User: The target is a DUF7668 domain-containing protein from Acinetobacter, possibly just one domain of it: MTNENIFLREFPIYKESMIKILTLMISDDYEELVKNKLAYPSTANEYRVAVNEFAHLSGFVKMTQIPDDVLEDTEVFSLKGDRVNKYIIDVQLWFDDFESDLYAVFCAPINADKLLHLYDIRVM

The starting design is a 91-residue minibinder: SLENLAKWLERNFKSLEEFLKLLEELSEYFSDNPLEMAKKFGNYAFGKALGKLSKEQIESYEKTFKKYKKDFKSAMRKFVNLYWEIVKGGR

Backbone model:
Amino acid sequence: MTNENIFLREFPIYKESMIKILTLMISDDYEELVKNKLAYPSTANEYRVAVNEFAHLSGFVKMTQIPDDVLEDTEVFSLKGDRVNKYIIDVQLWFDDFESDLYAVFCAPINADKLLHLYDIRVM
Amino acid sequence: SLENLAKWLERNFKSLEEFLKLLEELSEYFSDNPLEMAKKFGNYAFGKALGKLSKEQIESYEKTFKKYKKDFKSAMRKFVNLYWEIVKGGR
């Protein structure tokens, strides 16, 4: 079985999309994300609240960009099965230039011409 | 943190056996080293919660998770993602 420790550096189009989505999140522009189908199925306010409430409760001021080497080393999970057929890429979000416990989960369908999108925000 | 992840496991599974059963059903999604780290974490979390691990055993597990941090994080994040998609039906 494979195997596939494959990494985001091997998917430059997804890396580009992720940076675009993260940049909009940093700018608090969740409406643009949802409008362009770069974030679903939650609403813009649901994504915004998940991020902003975590930051507030954790004493962070603002989301900051994920370092490029961290993005490049991010694992791409290929999930294929009867009920799942997608790539999943999750990253810890950074605030005030520190890595946090808040994760953004990104998805793209396998073998479709659909863009990577923000799927969920979770705390581990 | 190890504590948050262990609490998540205890909340979502009633026993080590339940966790290991699902992990085995999903084993095709894992390489050997990440799968081994996920199994070790299950033993750690449930063994610790039941008071069945000595302080020395707990420290040994935690040292192992630190030493193999990449495989450990990869395994547990993949498992949590699979759990969410397959057991909870996505979201």

Where do they meet?

Expert: Mostly on the target's strands. Binder helix 5 lies across nonpolar target residues, including Phe77, Leu79 and Ile88, while the binder's Arg77 and Glu85 form salt bridges with target Asp90 and Lys86, respectively. All structures and outcomes here are computed, with no experiment behind them.

User: Each round starts from the running best. What does Lys70 to Asp do in helix 5?

Expert: It is predicted to be roughly neutral, and the starting design stays. Lys70 has no steady partner on the target, although the variant cannot be placed reliably.

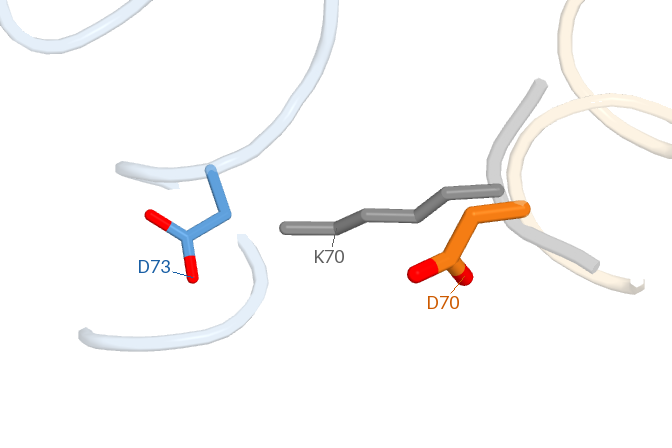
Lys70 to Asp, with the old side chain gray, the new one orange and target Asp73 blue. Throughout, dashed lines are the polar contacts of just the one model drawn; a bond that most other predictions lack is treated as absent in the text.

User: What about Tyr29 to Glu with Ser31 to Leu?

Expert: The predicted effect is negative, so neither is kept. Tyr29, in helix 2, rests against target Leu79, while loop residue Ser31 grazes target Asn3 and Asn5. A carboxylate may suit that leucine poorly, but the pose is uncertain and either swap could be responsible.

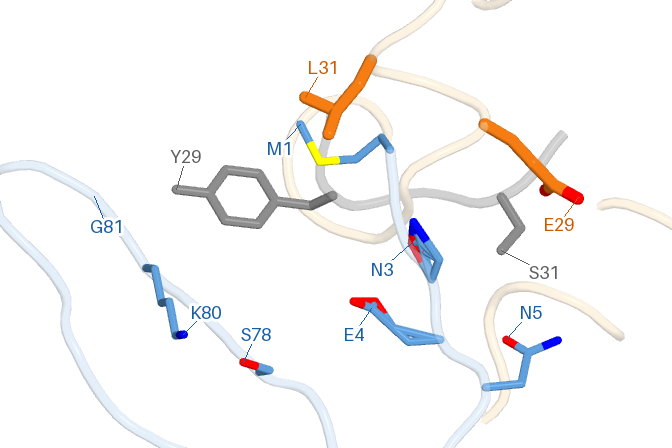
Tyr29 to Glu and Ser31 to Leu, overlaid on the earlier pose, with target Asn3, Asn5 and Lys80.

User: And Asn4 to Arg, in helix 1?

Expert: The calculation favors it, making it the running best. Asn4 only brushes target Met124, whereas Arg4 lies against target Val123, probably thanks to its longer reach. Binder Lys73 also gains contact with target Met124.

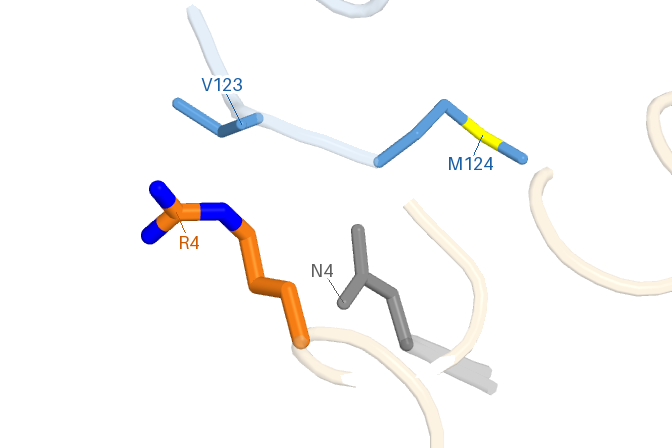
Asn4 to Arg, with target Val123 and Met124.

User: How do Phe30 to Glu, Arg77 to His and Lys78 to Phe fare?

Expert: They are predicted to be strongly deleterious and are dropped. Loop residue Phe30 hardly reaches the target, but binder Arg77 and Lys78 pair with target Asp90 and Glu75. Removing both positive charges opposite these acids may explain why no dependable pose emerges.

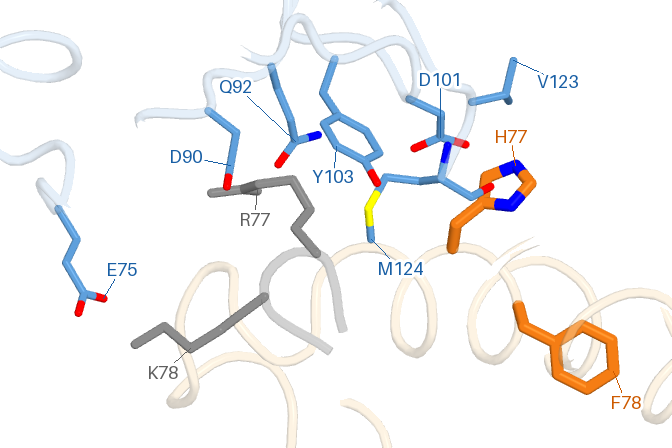
Arg77 to His and Lys78 to Phe, overlaid on the earlier pose, with target Glu75, Asp90 and Tyr103.

User: Ser74 to Met with Glu85 to Ile, both in helix 5?

Expert: The pair is heavily disfavored by the calculation and is discarded. Ser74 only skims target Glu75, but Glu85 pairs with target Lys86 and hydrogen-bonds to target Tyr119. Isoleucine's side chain can do neither, a plausible cost, though the variant's placement is unresolved.

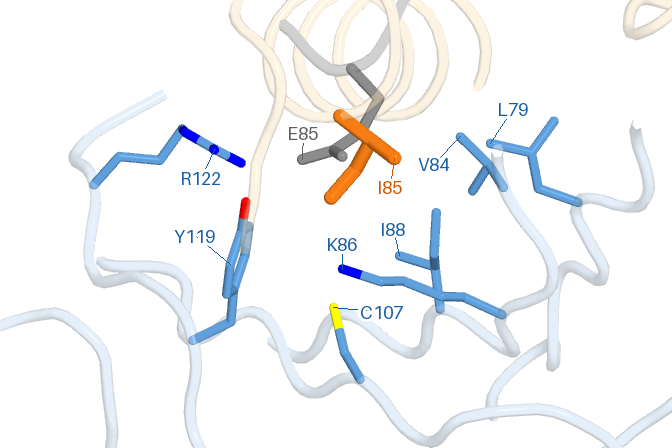
Glu85 to Ile, with target Leu79, Lys86 and Tyr119.

User: What happens with Ser31 to Ala and Glu85 to Asp?

Expert: The predicted effect is strongly negative, so the running best stands. Ser31 is peripheral. Aspartate keeps the charge but is one carbon shorter, and may fall short of target Lys86 and Tyr119. There is no trustworthy pose to confirm that.

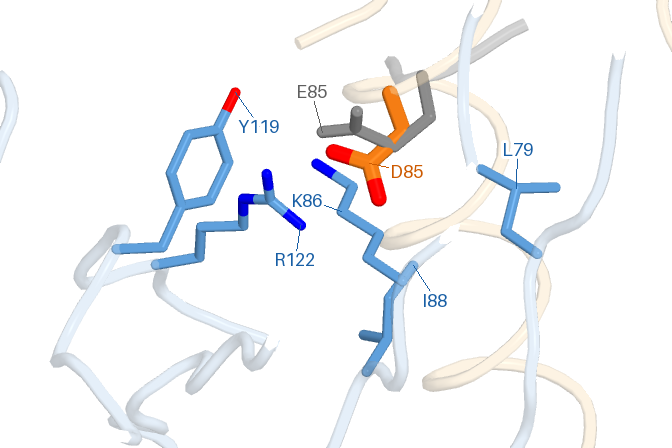
Glu85 to Asp, with target Lys86, Ile88 and Tyr119.

User: Arg4 to Leu together with Tyr29 to Ile?

Expert: These are predicted to be very harmful, and neither stays. Arg4 contacts target Val123, and Tyr29 meets target Phe77 and Leu79. The shorter replacements may not span those gaps despite being nonpolar, but their contacts cannot be modelled with confidence.

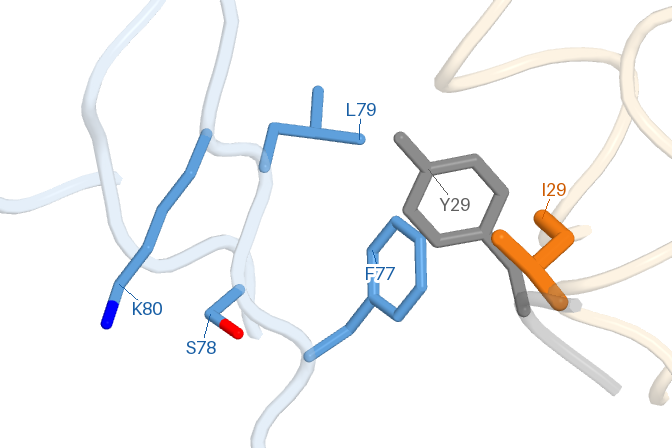
Tyr29 to Ile, with target Phe77 and Leu79.

User: What of Asn81 to His and Trp84 to Tyr, in helix 5?

Expert: The predicted effect is positive, and both join Arg4 in the running best. His81 keeps asparagine's hydrogen bonds to target Asp90 and Arg122 and adds packing against target Phe77, Ile88, Asp90 and Val105. Tyr84 leans on target Arg122 as tryptophan does. Elsewhere, binder Arg4 gains a salt bridge to target Asp101, while Tyr29 leaves target Phe77 and Leu79. A ring that both fills space and hydrogen-bonds seems well suited to position 81, though the swaps' contributions cannot be separated.

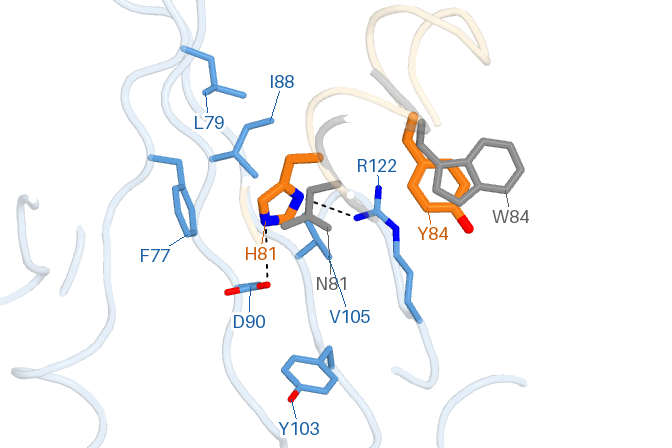
Asn81 to His and Trp84 to Tyr, with target Phe77, Ile88, Asp90 and Arg122.

User: Leu26 to Phe, Ser31 to Thr and Lys67 to Glu?

Expert: The calculation disfavors the set, which is dropped. These positions, in helix 2, a loop and helix 4, have little or no target contact before or after. Binder Arg4 loses target Val123, and Arg77 its hydrogen bond to target Tyr103, so the effect may be indirect.

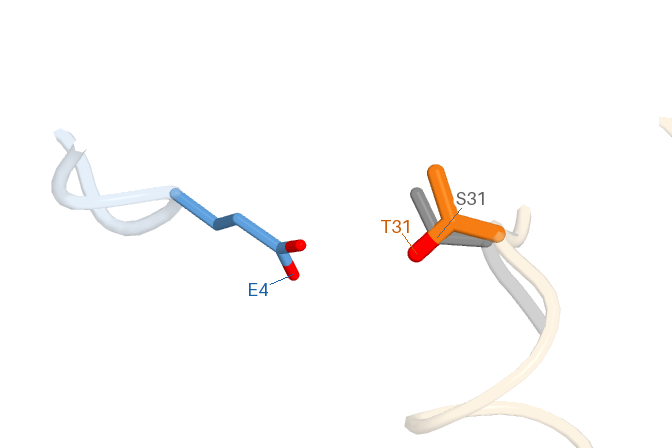
Ser31 to Thr, with target Glu4 and the old binder overlaid on the new pose.

User: At the C-terminus, what about Gly90 to Asn and Arg91 to Glu?

Expert: Together they are predicted to be deleterious and are not kept. Arg91 touches target Pro41, hydrogen-bonds with target Ser42 and Tyr119, and pairs with target Asp120. Neither new residue holds a contact, perhaps because that aspartate repels the now acidic tail.

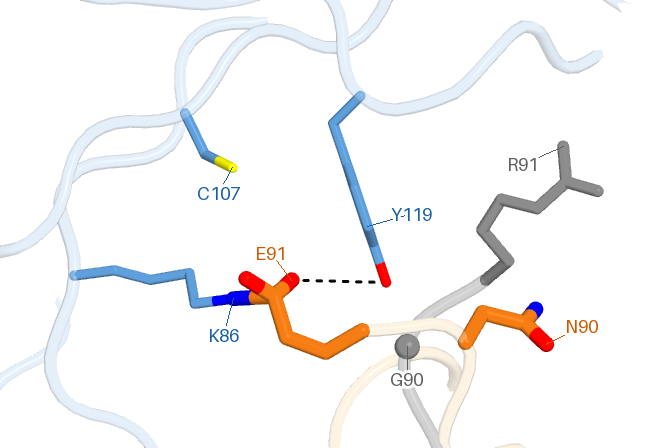
Gly90 to Asn and Arg91 to Glu, with target Lys86 and Tyr119 and the old binder overlaid on the new pose.

User: Tyr29 to Phe with Ser74 to Asn?

Expert: The predicted effect is sharply negative, and both are left behind. Tyr29 now only grazes target Lys80 and Gly81, while Ser74 hydrogen-bonds to target Glu75. Each swap removes a hydroxyl, but with no clear pose, these modest contacts do not explain so large a drop.

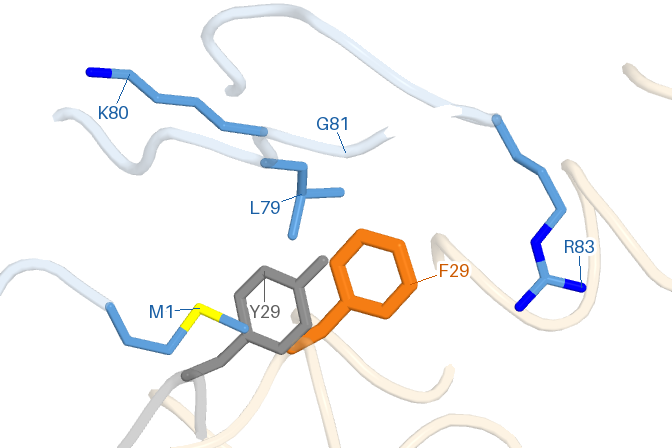
Tyr29 to Phe, with target Leu79, Lys80 and Gly81.

User: And Ser1 to Leu, at the N-terminus?

Expert: It is strongly disfavored by the calculation, so serine stays. Ser1 lightly touches target Asp101 and Met124, whereas leucine finds no lasting partner. The pose shifts and binder Arg4 loses target Val123, for reasons the contacts leave unclear.

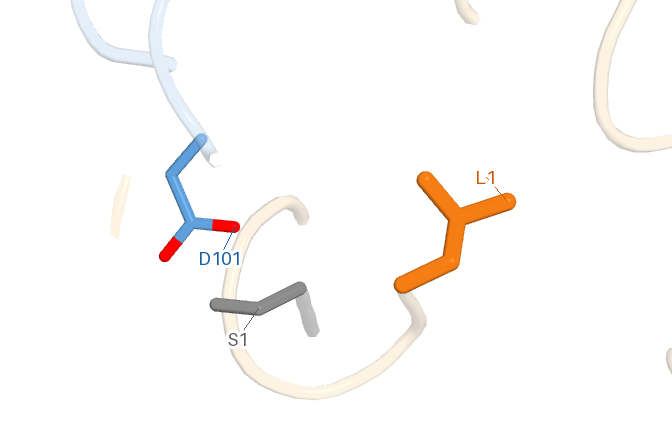
Ser1 to Leu, with target Asp101.

User: How about Arg77 to Val, Val80 to Leu and Glu85 to Asn?

Expert: This helix 5 trio is predicted to be highly deleterious and is rejected. It removes the charges that pair with target Asp90 and Lys86 and enlarges the side chain facing target Met124. The lost salt bridges are likely suspects, though no reliable complex is available to inspect.

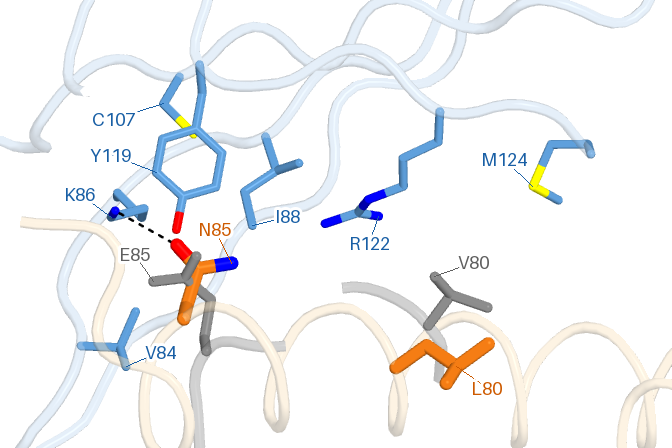
Val80 to Leu and Glu85 to Asn, with target Lys86, Tyr119 and Met124.

User: Glu28 to Arg, in helix 2, with Glu85 to Asp?

Expert: The predicted effect is very negative, leaving the running best unchanged. Glu28 has no stable target contact, and the variant's position is uncertain. Both rounds with Asp85 pair it with a peripheral swap, suggesting that glutamate's reach toward target Lys86 and Tyr119 matters.

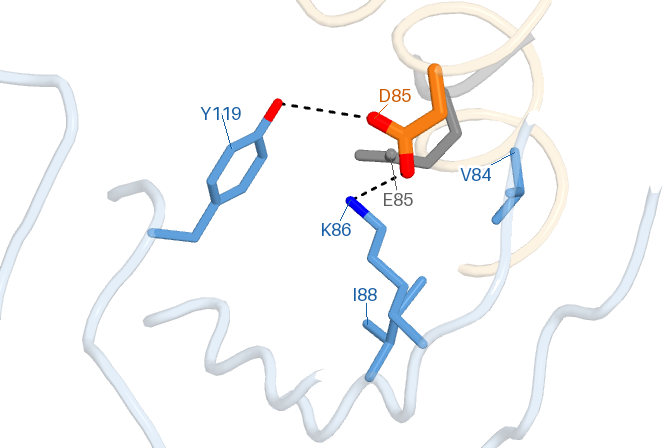
Glu85 to Asp, with target Val84, Lys86 and Tyr119.

User: What do Leu82 to Trp and Tyr84 to Trp do?

Expert: They are predicted to be very harmful and are dropped. In helix 5, Leu82 sits against target Leu79, and Tyr84 against target Arg122. Earlier designs accommodate Trp84, so crowding at position 82 is the likelier cause, although the variant has no convincing pose.

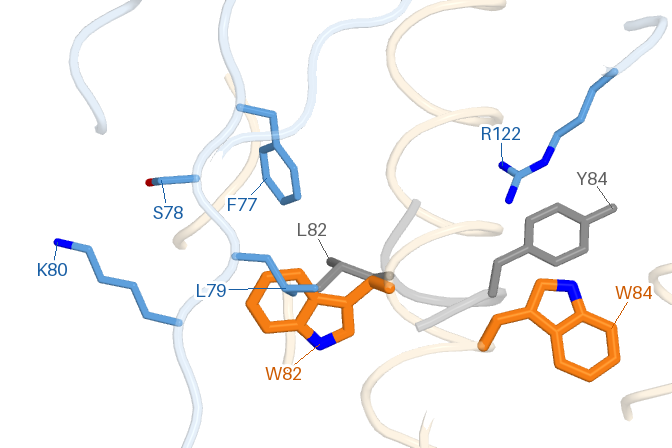
Leu82 to Trp and Tyr84 to Trp, with target Leu79 and Arg122.

User: His81 to Phe on its own?

Expert: The calculation disfavors it, so histidine remains. Phenylalanine still meets target Ile88 and Val105 and reaches others, including Leu79 and Cys107, but gives up the hydrogen bonds to target Asp90 and Arg122. Binder Glu85 also loses packing against target Lys86 and Tyr119. This partly charged site appears to prefer a polar ring.

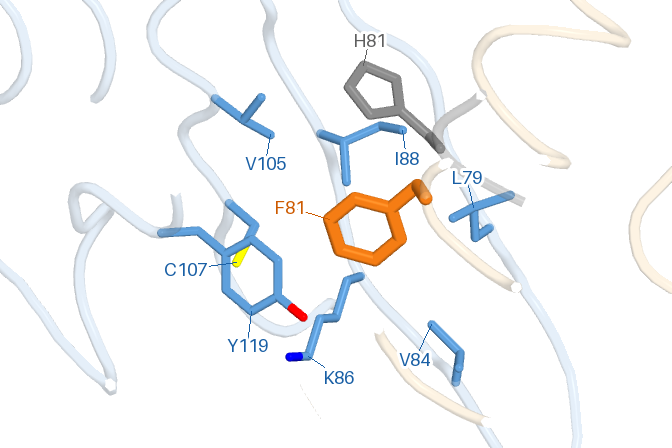
His81 to Phe, with target Leu79, Ile88, Val105 and Cys107.

User: Phe30 to Arg, Lys78 to Arg and Glu85 to Lys?

Expert: Their predicted effect is strongly negative, and none carries over. Phe30 has no steady contact, and Lys78 lies on target Phe77 and Leu79. Lys85 would put a positive charge opposite target Lys86, so repulsion is plausible, but the new arrangement is undetermined.

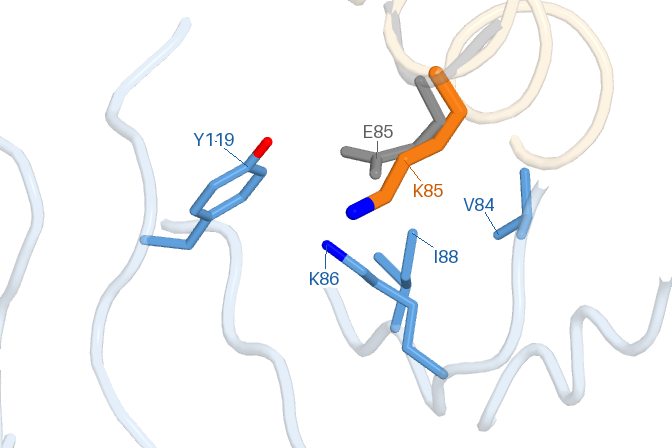
Glu85 to Lys, overlaid on the earlier pose, with target Lys86 and Tyr119.

User: What about Ser1 to Met, Ser31 to Thr and Glu85 to Ala?

Expert: The combination is predicted to be harmful and is set aside. Met1 holds no contact, and Ala85 merely brushes target Val84, without glutamate's bonds to target Lys86 and Tyr119. Thr31 gains a hydrogen bond to target Glu4, and binder Glu25 a salt bridge to target Arg83, apparently too little to compensate.

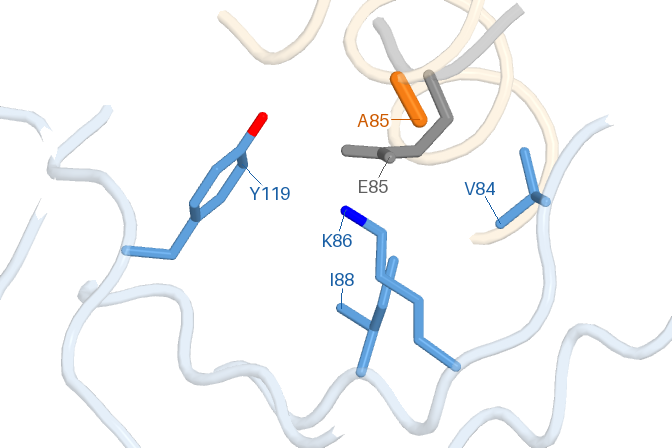
Glu85 to Ala, with target Val84, Lys86 and Tyr119.

User: And Leu5 to Phe, Arg77 to Lys and Lys78 to Arg?

Expert: These are predicted to be highly beneficial, and all enter the running best. In helix 1, Phe5 settles against target Met124, which leucine hardly reaches. Lys77 keeps the salt bridge to target Asp90 but loses contact with target Tyr103. Arg78 still covers target Phe77 and Leu79 and adds a hydrogen bond to the backbone of target Ser78. Binder Tyr29 also gains packing on target Leu79, Lys80 and Gly81. A closer fit with charges preserved may explain the gain, but no single swap can take the credit.

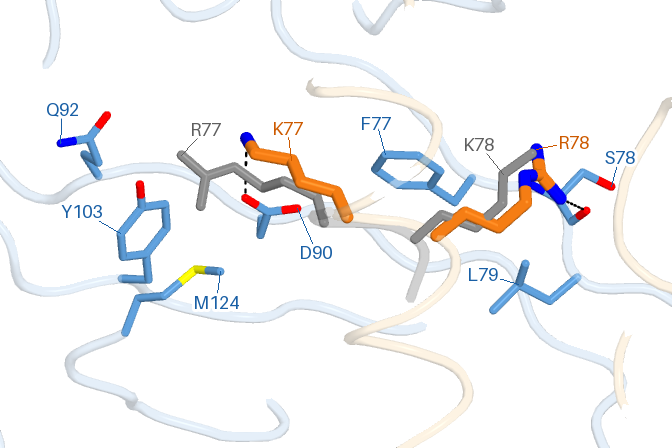
Arg77 to Lys and Lys78 to Arg, with target Phe77, Ser78, Leu79 and Asp90.

User: Which design is best overall?

Expert: That one, which the calculation strongly favors over the start. It carries Asn4 to Arg, Leu5 to Phe, Arg77 to Lys, Lys78 to Arg, Asn81 to His and Trp84 to Tyr.

Its sequence is: SLERFAKWLERNFKSLEEFLKLLEELSEYFSDNPLEMAKKFGNYAFGKALGKLSKEQIESYEKTFKKYKKDFKSAMKRFVHLYYEIVKGGR

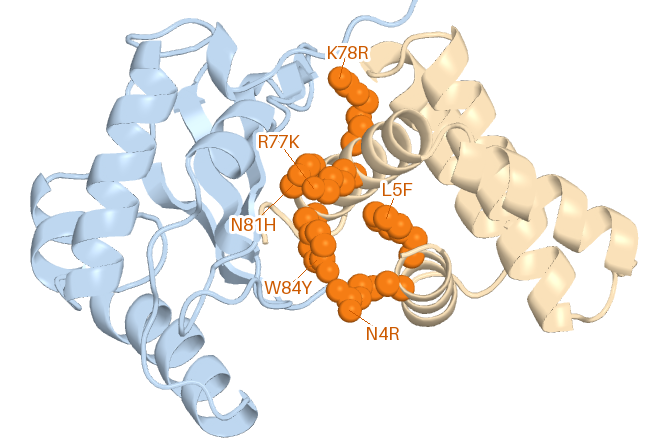
The final complex, with the target pale blue, the binder pale orange and side chains that differ from the start as orange spheres.

User: So what does this target want from a binder?

Expert: The predictions favor a helix 5 that covers the nonpolar strand surface while matching the surrounding charges. That means a positive residue at binder position 77 for target Asp90, a long basic one at 78 over target Phe77 and Leu79, and a hydrogen-bonding ring at 81 between target Ile88 and Asp90. At 85, they favor glutamate for target Lys86 and Tyr119: every design replacing it is disfavored, though always with other swaps present.

Around that core, the favored design sets Arg4 beside target Asp101, Phe5 and Val80 on target Met124, Tyr29 and Leu82 on target Leu79, Tyr84 on target Arg122, and Ser74 by target Glu75.

With the caution that most swaps come in groups, the predictions argue against removing the charge at binder position 77, shortening or reversing the acid at 85, a purely nonpolar ring at 81, extra bulk at 82, replacing Tyr29, leucine at 1 and an acidic residue at 91.